The binder covers a largely hydrophobic surface on a DUF3299 domain-containing protein from Flavobacteriaceae. Strands, loops and a short helical segment form this patch, and polar side chains lie along its edges.

Target sequence: MKTNLIIAILLCWFSATALGQQKITWKTLSDVSFADEYFPEEDTYFLTPTFGASLHKLQNVEIIIKGYILNIDPSSRVYLVSENPMASCFFCGMGGPETIMEVRFTKKLSFKTDDIVTITGTFKLNGDDINHCNYILENATGRLENN

Starting binder sequence: SKVLLLIEKLEDLLEKVKEKKEESGDDDDDELDDAISFIEFLIELLEANPDASPEQVEYWMELIIRIYANRHGGKHEIAKPLMEAIEEFMKRVQ

Computed backbone of the complex, before any changes:
């Protein structure tokens, strides 16, 4: 009796810790709305996000997502990853700031623009710093996908 | 297309940075190489999207420039000319 209860409690703990990584899609990232607000000190308009509850639950969660590389700074470990490729339709459609994320890799990588990659990293929301994307992956790793 | 006006400005800026690289000492080589690659990326982005609306161009280009500048430790020598080019582009296309 007591031994079986201890085993059951330990299994519950291990089950809770096994939910560390979560596969998400760009549809997951579309649970956001934007307001165009004037920032007097910046003398510019900035799209201010309101993140949905599903996104707040992803804060600090290890996630997996697939997208297109934008290699804006070859000497750095920071890439942008987009729902759409640069070579076609990057600016087109109804997509906005929810279609791009900033990815901070743990190693310097040699991905090329429009490479399709699967990326794992710690998800961060950014609602108030105009110098960064609204979505940030920290401590990221990635692999090139086959088309 | 309206995007061609911005491309022309960026090409002029790219040539100025390349000239500065030819004149520079070793201390600036990596930063100037990074700036050249970044301006080339921006030109390619615009060339691949000739029908982009001016508002989309302004939003995305300025965001990308801010991210780039922030990665270079507050050294924004190229960021200011790039932002000015976008501002002038927006005035011309209204």
């Amino acid at each position: 009796m007591k031994t079986n209860l201890i085993i059951a409690i330990l299994l519950c703990w291990f089950s809770a810790t096994a939910l560390g990584q979560q596969k998400i899609t760009w549809k997951t990232l579309s649970d956001v709305s934007f307001a165009d607000e004037y920032f007097p000190e910046e003398d510019t308009y900035f799209l201010t996000p309101t993140f949905g509850a599903s996104l707040h639950k992803l804060q600090n969660v290890e996630i997996i997502i697939k997208g297109y590389i934008l290699n804006i700074d070859p000497s750095s470990r920071v890439y942008l990853v987009s729902e759409n490729p640069m070579a076609s339709c990057f600016f087109c459609g109804m997509g906005g700031p929810e279609t791009i994320m900033e990815v901070r890799f743990t190693k310097k990588l040699s991905f090329k623009t429009d490479d399709i990659v699967t990326i794992t990293g710690t998800f961060k929301l950014n609602g108030d710093d105009i110098n960064h994307c609204n979505y940030i992956l920290e401590n990221a790793t990635g692999r090139l996908e086959n088309n | 297309s309206k995007v061609l006006l911005l491309i022309e400005k960026l090409e002029d800026l790219l040539e100025k940075v390349k000239e500065k690289k030819e004149e520079s000492g070793d201390d600036d080589d990596d930063e100037l190489d990074d700036a050249i690659s970044f301006i080339e990326f921006l030109i390619e982005l615009l060339e691949a999207n000739p029908d982009a609306s001016p508002e989309q161009v302004e939003y995305w280009m300025e965001l990308i420039i801010r991210i780039y500048a922030n990665r270079h430790g507050g050294k924004h020598e190229i960021a200011k000319p790039l932002m000015e080019a976008i501002e002038e582009f927006m005035k011309r296309v209204q």

The binder, a 94-residue miniprotein, meets the target mainly through its second and third helices and the loop between them. Each mutant is built on the best design so far, called the template, and compared with it. Every structure, and every gain, loss or lack of change in affinity, is estimated by computation rather than measured.

## Mutant 1: Tyr59 to Asn

Changing Tyr59 to Asn in helix 3 leaves predicted affinity about the same. The tyrosine rests against target Leu47 and Pro97, whereas the smaller asparagine only grazes Leu47. Binder Arg66 gains contact with target Phe46, and binder His72 with target Asp73. The ring's contacts appear dispensable or readily offset, and the template is retained.

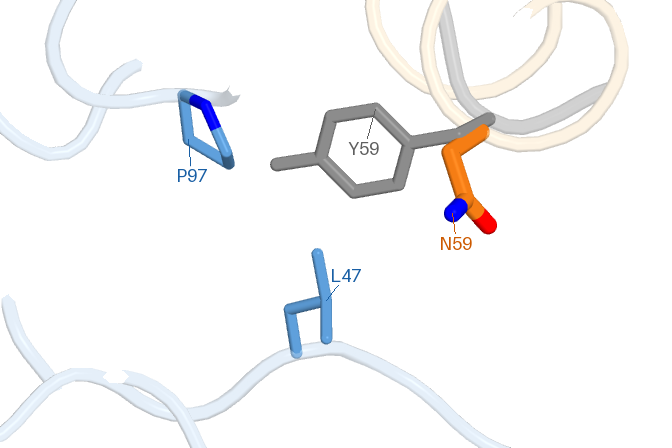
Tyr59 to Asn near target Leu47 and Pro97, with the old side chain in gray, the new one in orange and target residues in blue. Here and below, any dashes link polar atoms that lie close in one sampled model; the text goes by what most predictions agree on, which may be fewer bonds.

## Mutant 2: Phe41 to Tyr and Ala52 to Val

Predicted affinity is lower with Phe41 to Tyr in helix 2 and Ala52 to Val in the following loop. Phe41 lies against target Leu70, Ile72 and Met86, and the tyrosine loses Leu70. Valine touches target Phe91, just as alanine does. A hydroxyl may be unwelcome among the nonpolar neighbours of position 41, but the effects of the two mutations cannot be separated. Neither is kept.

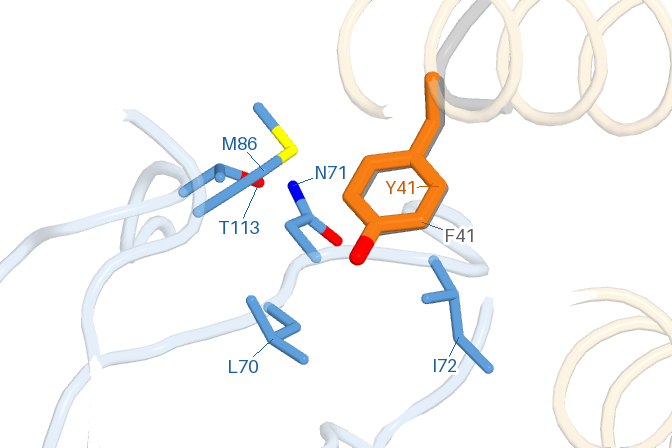
Phe41 to Tyr, with target Leu70, Asn71, Ile72, Met86 and Thr113.

## Mutant 3: Phe38 to Trp and Leu63 to Ile

Combining Phe38 to Trp in helix 2 with Leu63 to Ile in helix 3 gives much lower predicted affinity. In the template, Phe38 sits against target Ile72, while Leu63 only brushes target Ile130, His132 and Cys133. The mutant cannot be placed reliably on the target, so its contacts are unknown. The larger indole may crowd the interface, or the β-branched isoleucine may suit the helix less well. Both mutations are discarded.

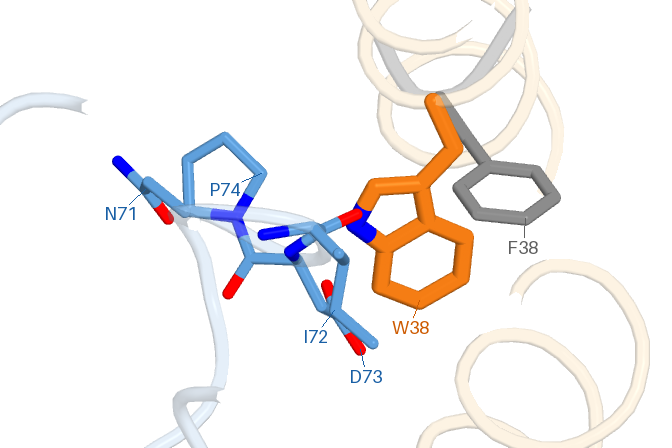
Phe38 to Trp, with the mutant laid onto the template's pose beside target Asn71, Ile72, Asp73 and Pro74.

## Mutant 4: Trp60 to Glu and His72 to Tyr

Two helix 3 mutations, Trp60 to Glu and His72 to Tyr, together make little difference to predicted affinity. The tryptophan spans target Phe90, Phe91, Gly96, Pro97 and Ile100, of which glutamate keeps Phe91 and Gly96. His72 hydrogen-bonds to target Asp73, whereas the tyrosine finds no consistent partner, and binder Arg71 also loses target Val78.

In return, binder Asn49 and Gln56 gain hydrogen bonds to the backbone of target Cys89 and Gly95, respectively, and binder Val57 reaches target Phe91. These gains may balance the losses. The template is unchanged.

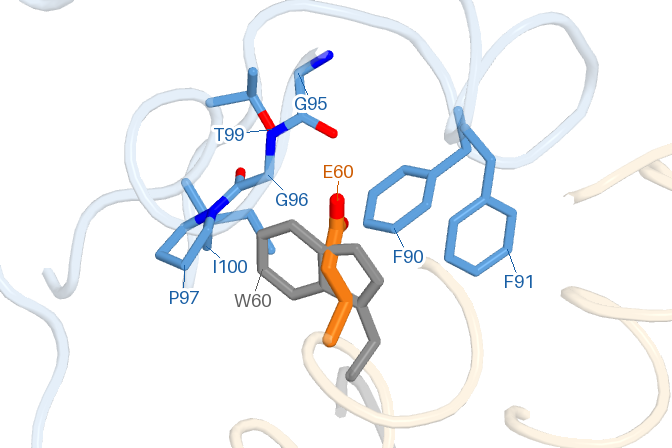
Trp60 to Glu, with target residues including Phe90, Phe91, Gly96, Pro97 and Ile100.

## Mutant 5: Tyr68 to Met

Predicted affinity is far lower after the change of Tyr68 to Met in helix 3. The tyrosine lies against target Asp73, but methionine makes no persistent contact with the target. The hydrogen bond from binder His72 to Asp73 disappears as well, although binder Arg66 gains target Phe46. The rigid ring probably helps organize this part of the interface in a way that a flexible chain cannot. Tyr68 stays.

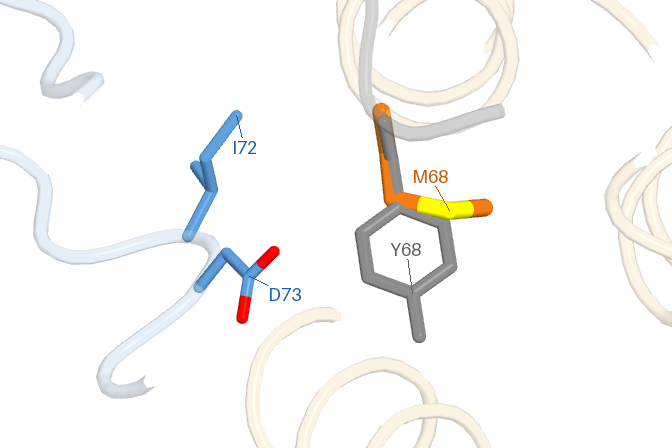
Tyr68 to Met beside target Ile72 and Asp73.

## Mutant 6: Leu45 to Met

Leu45 to Met, in helix 2, is roughly neutral for predicted affinity. Both side chains nestle against target Met86, Phe90 and Phe91. They are nonpolar and similar in volume, which likely lets either fill this site. The template keeps leucine.

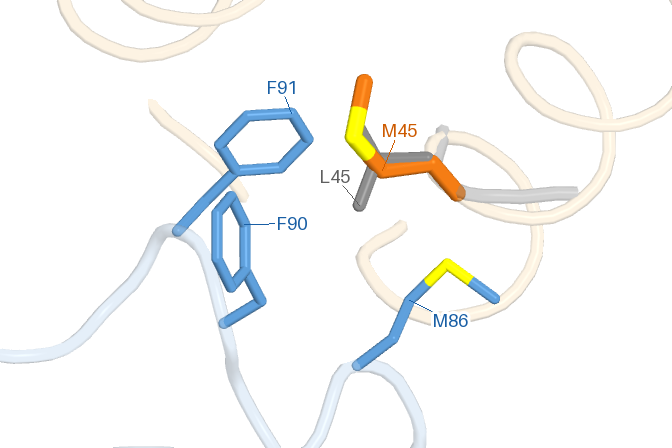
Leu45 to Met among target Met86, Phe90 and Phe91.

## Mutant 7: Asp34 to Met and Glu44 to Lys

With Asp34 to Met and Glu44 to Lys, both in helix 2, predicted affinity is essentially unchanged. Asp34 hydrogen-bonds to target Ser75 but lies near the like charge of target Asp73. Methionine removes both the bond and the potential repulsion while still touching Ser75. Lysine largely gives up the contact that Glu44 makes with target Met86, and binder Ala48 picks up that residue. Gains and losses may cancel, and neither mutation is carried forward.

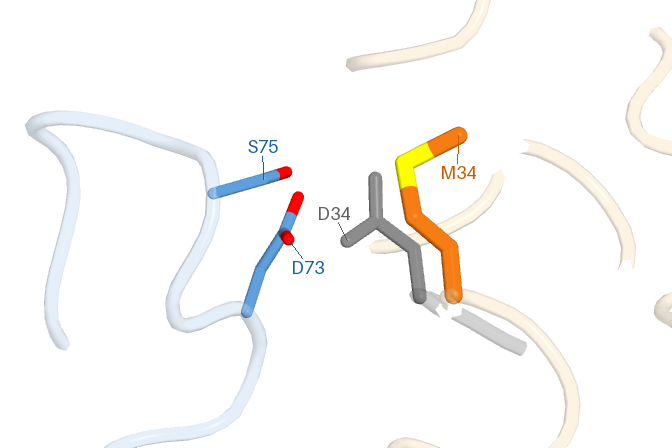
Asp34 to Met near target Asp73 and Ser75.

## Mutant 8: Phe38 to Ala

The single mutation Phe38 to Ala gives far lower predicted affinity. It removes the ring that covers target Ile72, and the modelled binder no longer has a dependable position on the target. Phe38 therefore seems to be an anchor, perhaps also supporting the binder's own fold. This makes Trp38 a plausible cause of the loss in mutant 3, without proving it. Phenylalanine is retained.

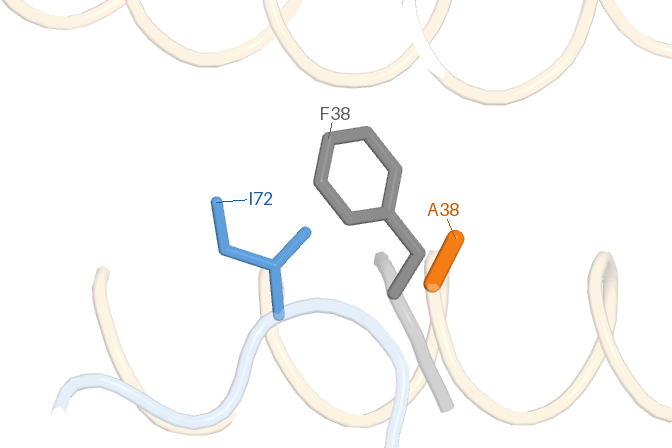
Phe38 to Ala beside target Ile72.

## Mutant 9: Arg66 to Trp

For Arg66 to Trp in helix 3, predicted affinity is much lower. Arginine runs along target Ile130 and Asn131 and hydrogen-bonds to the backbone of Ile130. The mutant's placement is too uncertain to assign new contacts. A bulky, rigid indole is probably a poor substitute for a flexible chain that carries hydrogen-bond donors at its tip. The mutation is dropped.

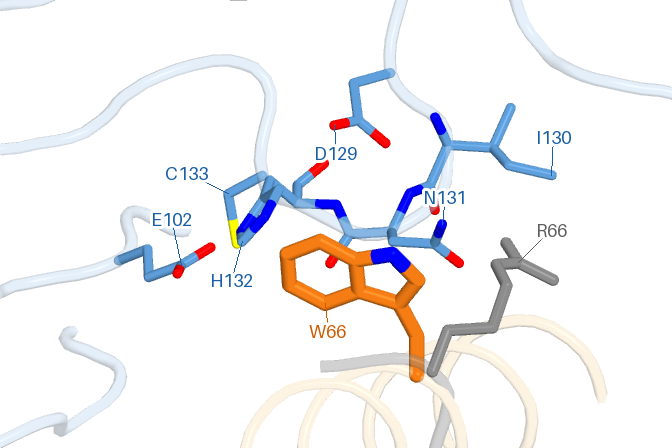
Arg66 to Trp, with the mutant laid onto the template's pose near target Ile130, Asn131 and His132.

## Mutant 10: Trp60 to Asp

Replacing Trp60 with Asp yields higher predicted affinity. Of the tryptophan's broad contacts, aspartate keeps only target Phe91, but it adds a hydrogen bond to the backbone of target Gly93. Its neighbours adjust: binder Leu45 trades target Phe90 for Cys92, and binder Phe41 reaches target Thr113. Binder Asn49 loses target Phe91 and its backbone bond to target Met86, while gaining one to target Cys92.

A short polar side chain may let the binder settle more favorably around this stretch of the target. Glutamate gives no net gain in mutant 4, but the accompanying His72 mutation prevents a clean comparison. This mutant becomes the template.

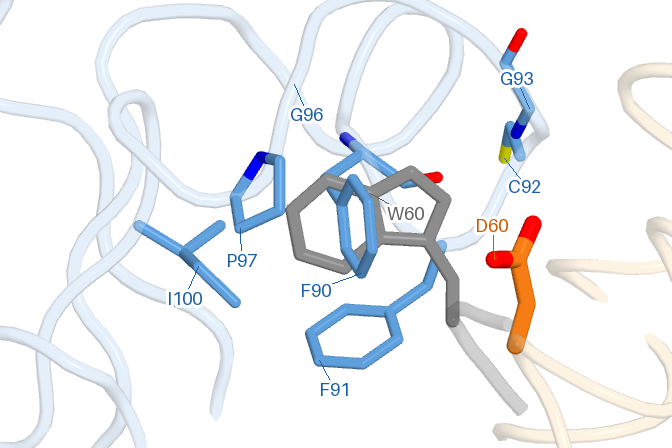
Trp60 to Asp, with target residues including Phe90, Phe91, Cys92 and Gly93.

## Mutant 11: Ser37 to His and Leu63 to Tyr

Predicted affinity is higher when Ser37 to His in helix 2 is paired with Leu63 to Tyr. Serine touches only target Pro74, whereas histidine also reaches target Ile72 and hydrogen-bonds to the backbone of target Asn71. Leu63, which in this template contacts target Phe90 and Phe91, gives way to a ring that extends to target Phe46 as well.

Elsewhere, binder Arg66 shifts from target Asn131 toward Ile130, binder Gln56 loses a bond to the backbone of target Gly93, and binder Tyr59 loses target Phe90. Both new rings plausibly fill available space, so neither can be credited alone. Both enter the template.

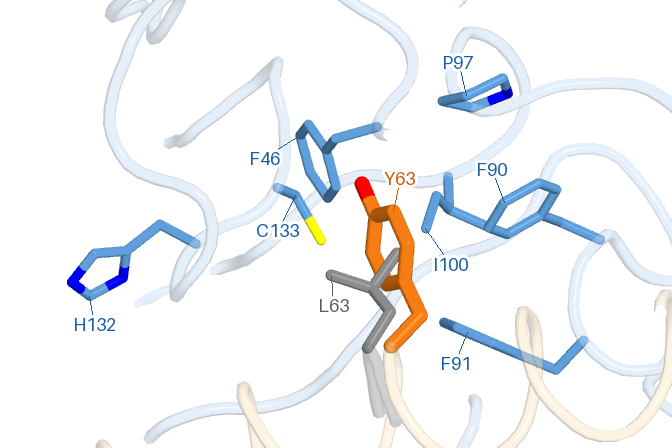
Leu63 to Tyr, with target residues including Phe46, Phe90, Phe91 and His132.

## Mutant 12: Ala48 to Phe

Ala48 to Phe, in helix 2, has no appreciable effect on predicted affinity. Alanine meets target Ala87, and phenylalanine adds target Met86 and Cys92. The site evidently has room for a ring, but the contacts do not explain why it brings no benefit. Alanine remains.

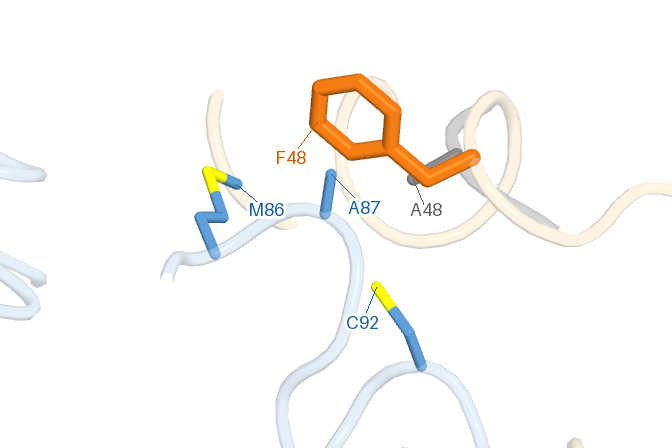
Ala48 to Phe near target Met86, Ala87 and Cys92.

## Mutant 13: Glu44 to Asp

Predicted affinity holds steady when Glu44 is shortened to Asp. Either side chain touches target Met86, although in the mutant binder Tyr63 loses target Phe46 and binder Arg71 loses a contact with target Asp73. Together with mutant 7, this suggests that position 44 is permissive about length and charge. The template stands.

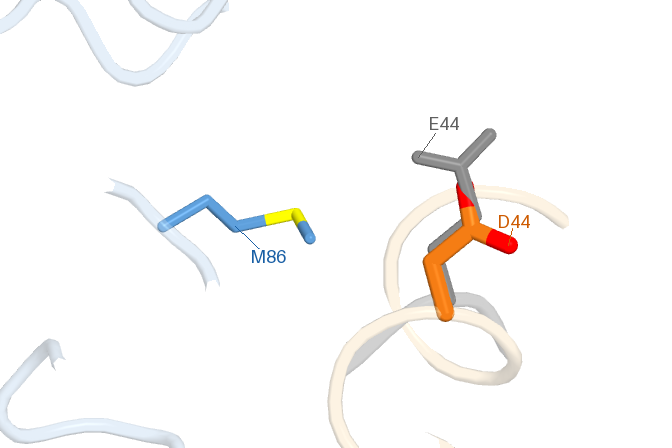
Glu44 to Asp beside target Met86.

## Mutant 14: Arg71 to Ile

Exchanging Arg71 for Ile in helix 3 leads to higher predicted affinity. The arginine contacts target Ile72, Asp73 and Val78, forms a salt bridge with Asp73, and hydrogen-bonds to target Ser76 and the backbone of Val78. Isoleucine keeps only the nonpolar partners, Ile72 and Val78, while binder Ile67 gains contact with target His132.

The arginine's polar bonds may not repay the cost of stripping water from its charge and immobilizing its long chain. A compact aliphatic residue can cover the same hydrophobic pair at less cost. Ile71 joins the template.

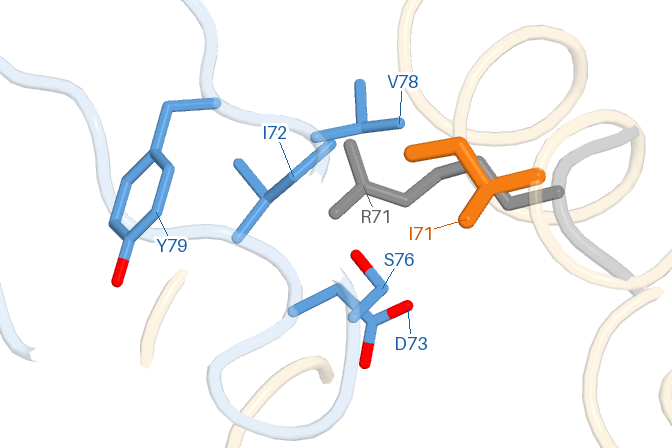
Arg71 to Ile, with target Ile72, Asp73, Ser76, Val78 and Tyr79.

## Mutant 15: Ile71 to Leu

Ile71 to Leu produces comparable predicted affinity. Leucine preserves the contacts with target Ile72 and Val78 and adds target Asp73, while binder Tyr63 loses target Phe46. Aliphatic character seems to matter more here than the position of the branch. Isoleucine is kept.

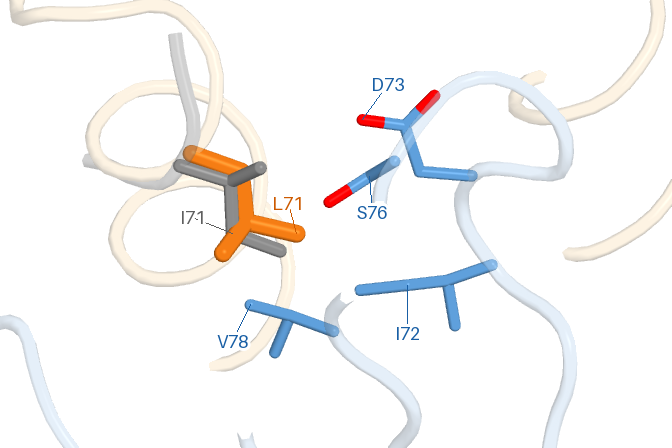
Ile71 to Leu, with target Ile72, Asp73, Ser76 and Val78.

## The best design and the target's preferences

Mutant 14 is the best design overall, carrying Ser37 to His, Trp60 to Asp, Leu63 to Tyr and Arg71 to Ile. Its predicted affinity is much higher than that of the starting binder, and its interface is modelled with confidence.

Final binder sequence: SKVLLLIEKLEDLLEKVKEKKEESGDDDDDELDDAIHFIEFLIELLEANPDASPEQVEYDMEYIIRIYANIHGGKHEIAKPLMEAIEEFMKRVQ

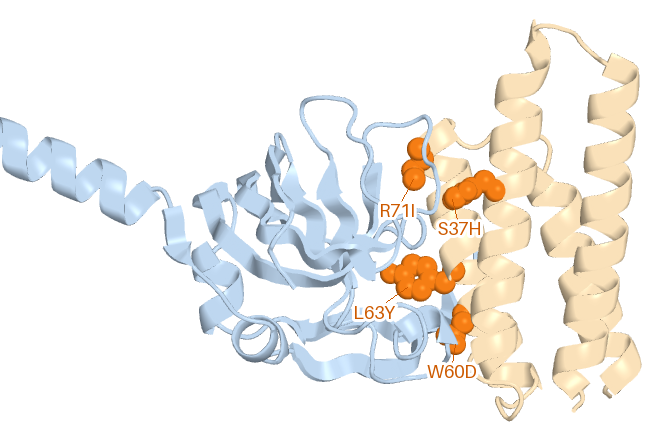
The final complex, with the target in pale blue, the binder in pale orange and side chains that differ from the start as orange spheres.

The predictions favor a nonpolar cover over target Ile72, supplied by binder Phe38, Phe41 and Tyr68 and by an aliphatic residue at position 71 that also reaches target Val78. On the patch around target Met86 and Phe91, leucine or methionine serves at binder position 45. Binder Tyr63, against target Phe46, Phe90 and Phe91, is favored as a pair with His37.

The favored polar residues reach the target's backbone: binder Asp60 bonds to Gly93, Arg66 to Ile130, and His37 to Asn71. Binder positions 44, 48 and 59 tolerate the substitutions tried, with no predicted gain.

The predictions argue most strongly against shrinking binder Phe38 to alanine, replacing Tyr68 with methionine or putting tryptophan at position 66. They also disfavor the pairs Trp38 with Ile63 and Tyr41 with Val52. A longer list of contacts is not in itself an advantage, since smaller side chains at binder positions 60 and 71 give higher predicted affinity than the tryptophan and arginine they replace.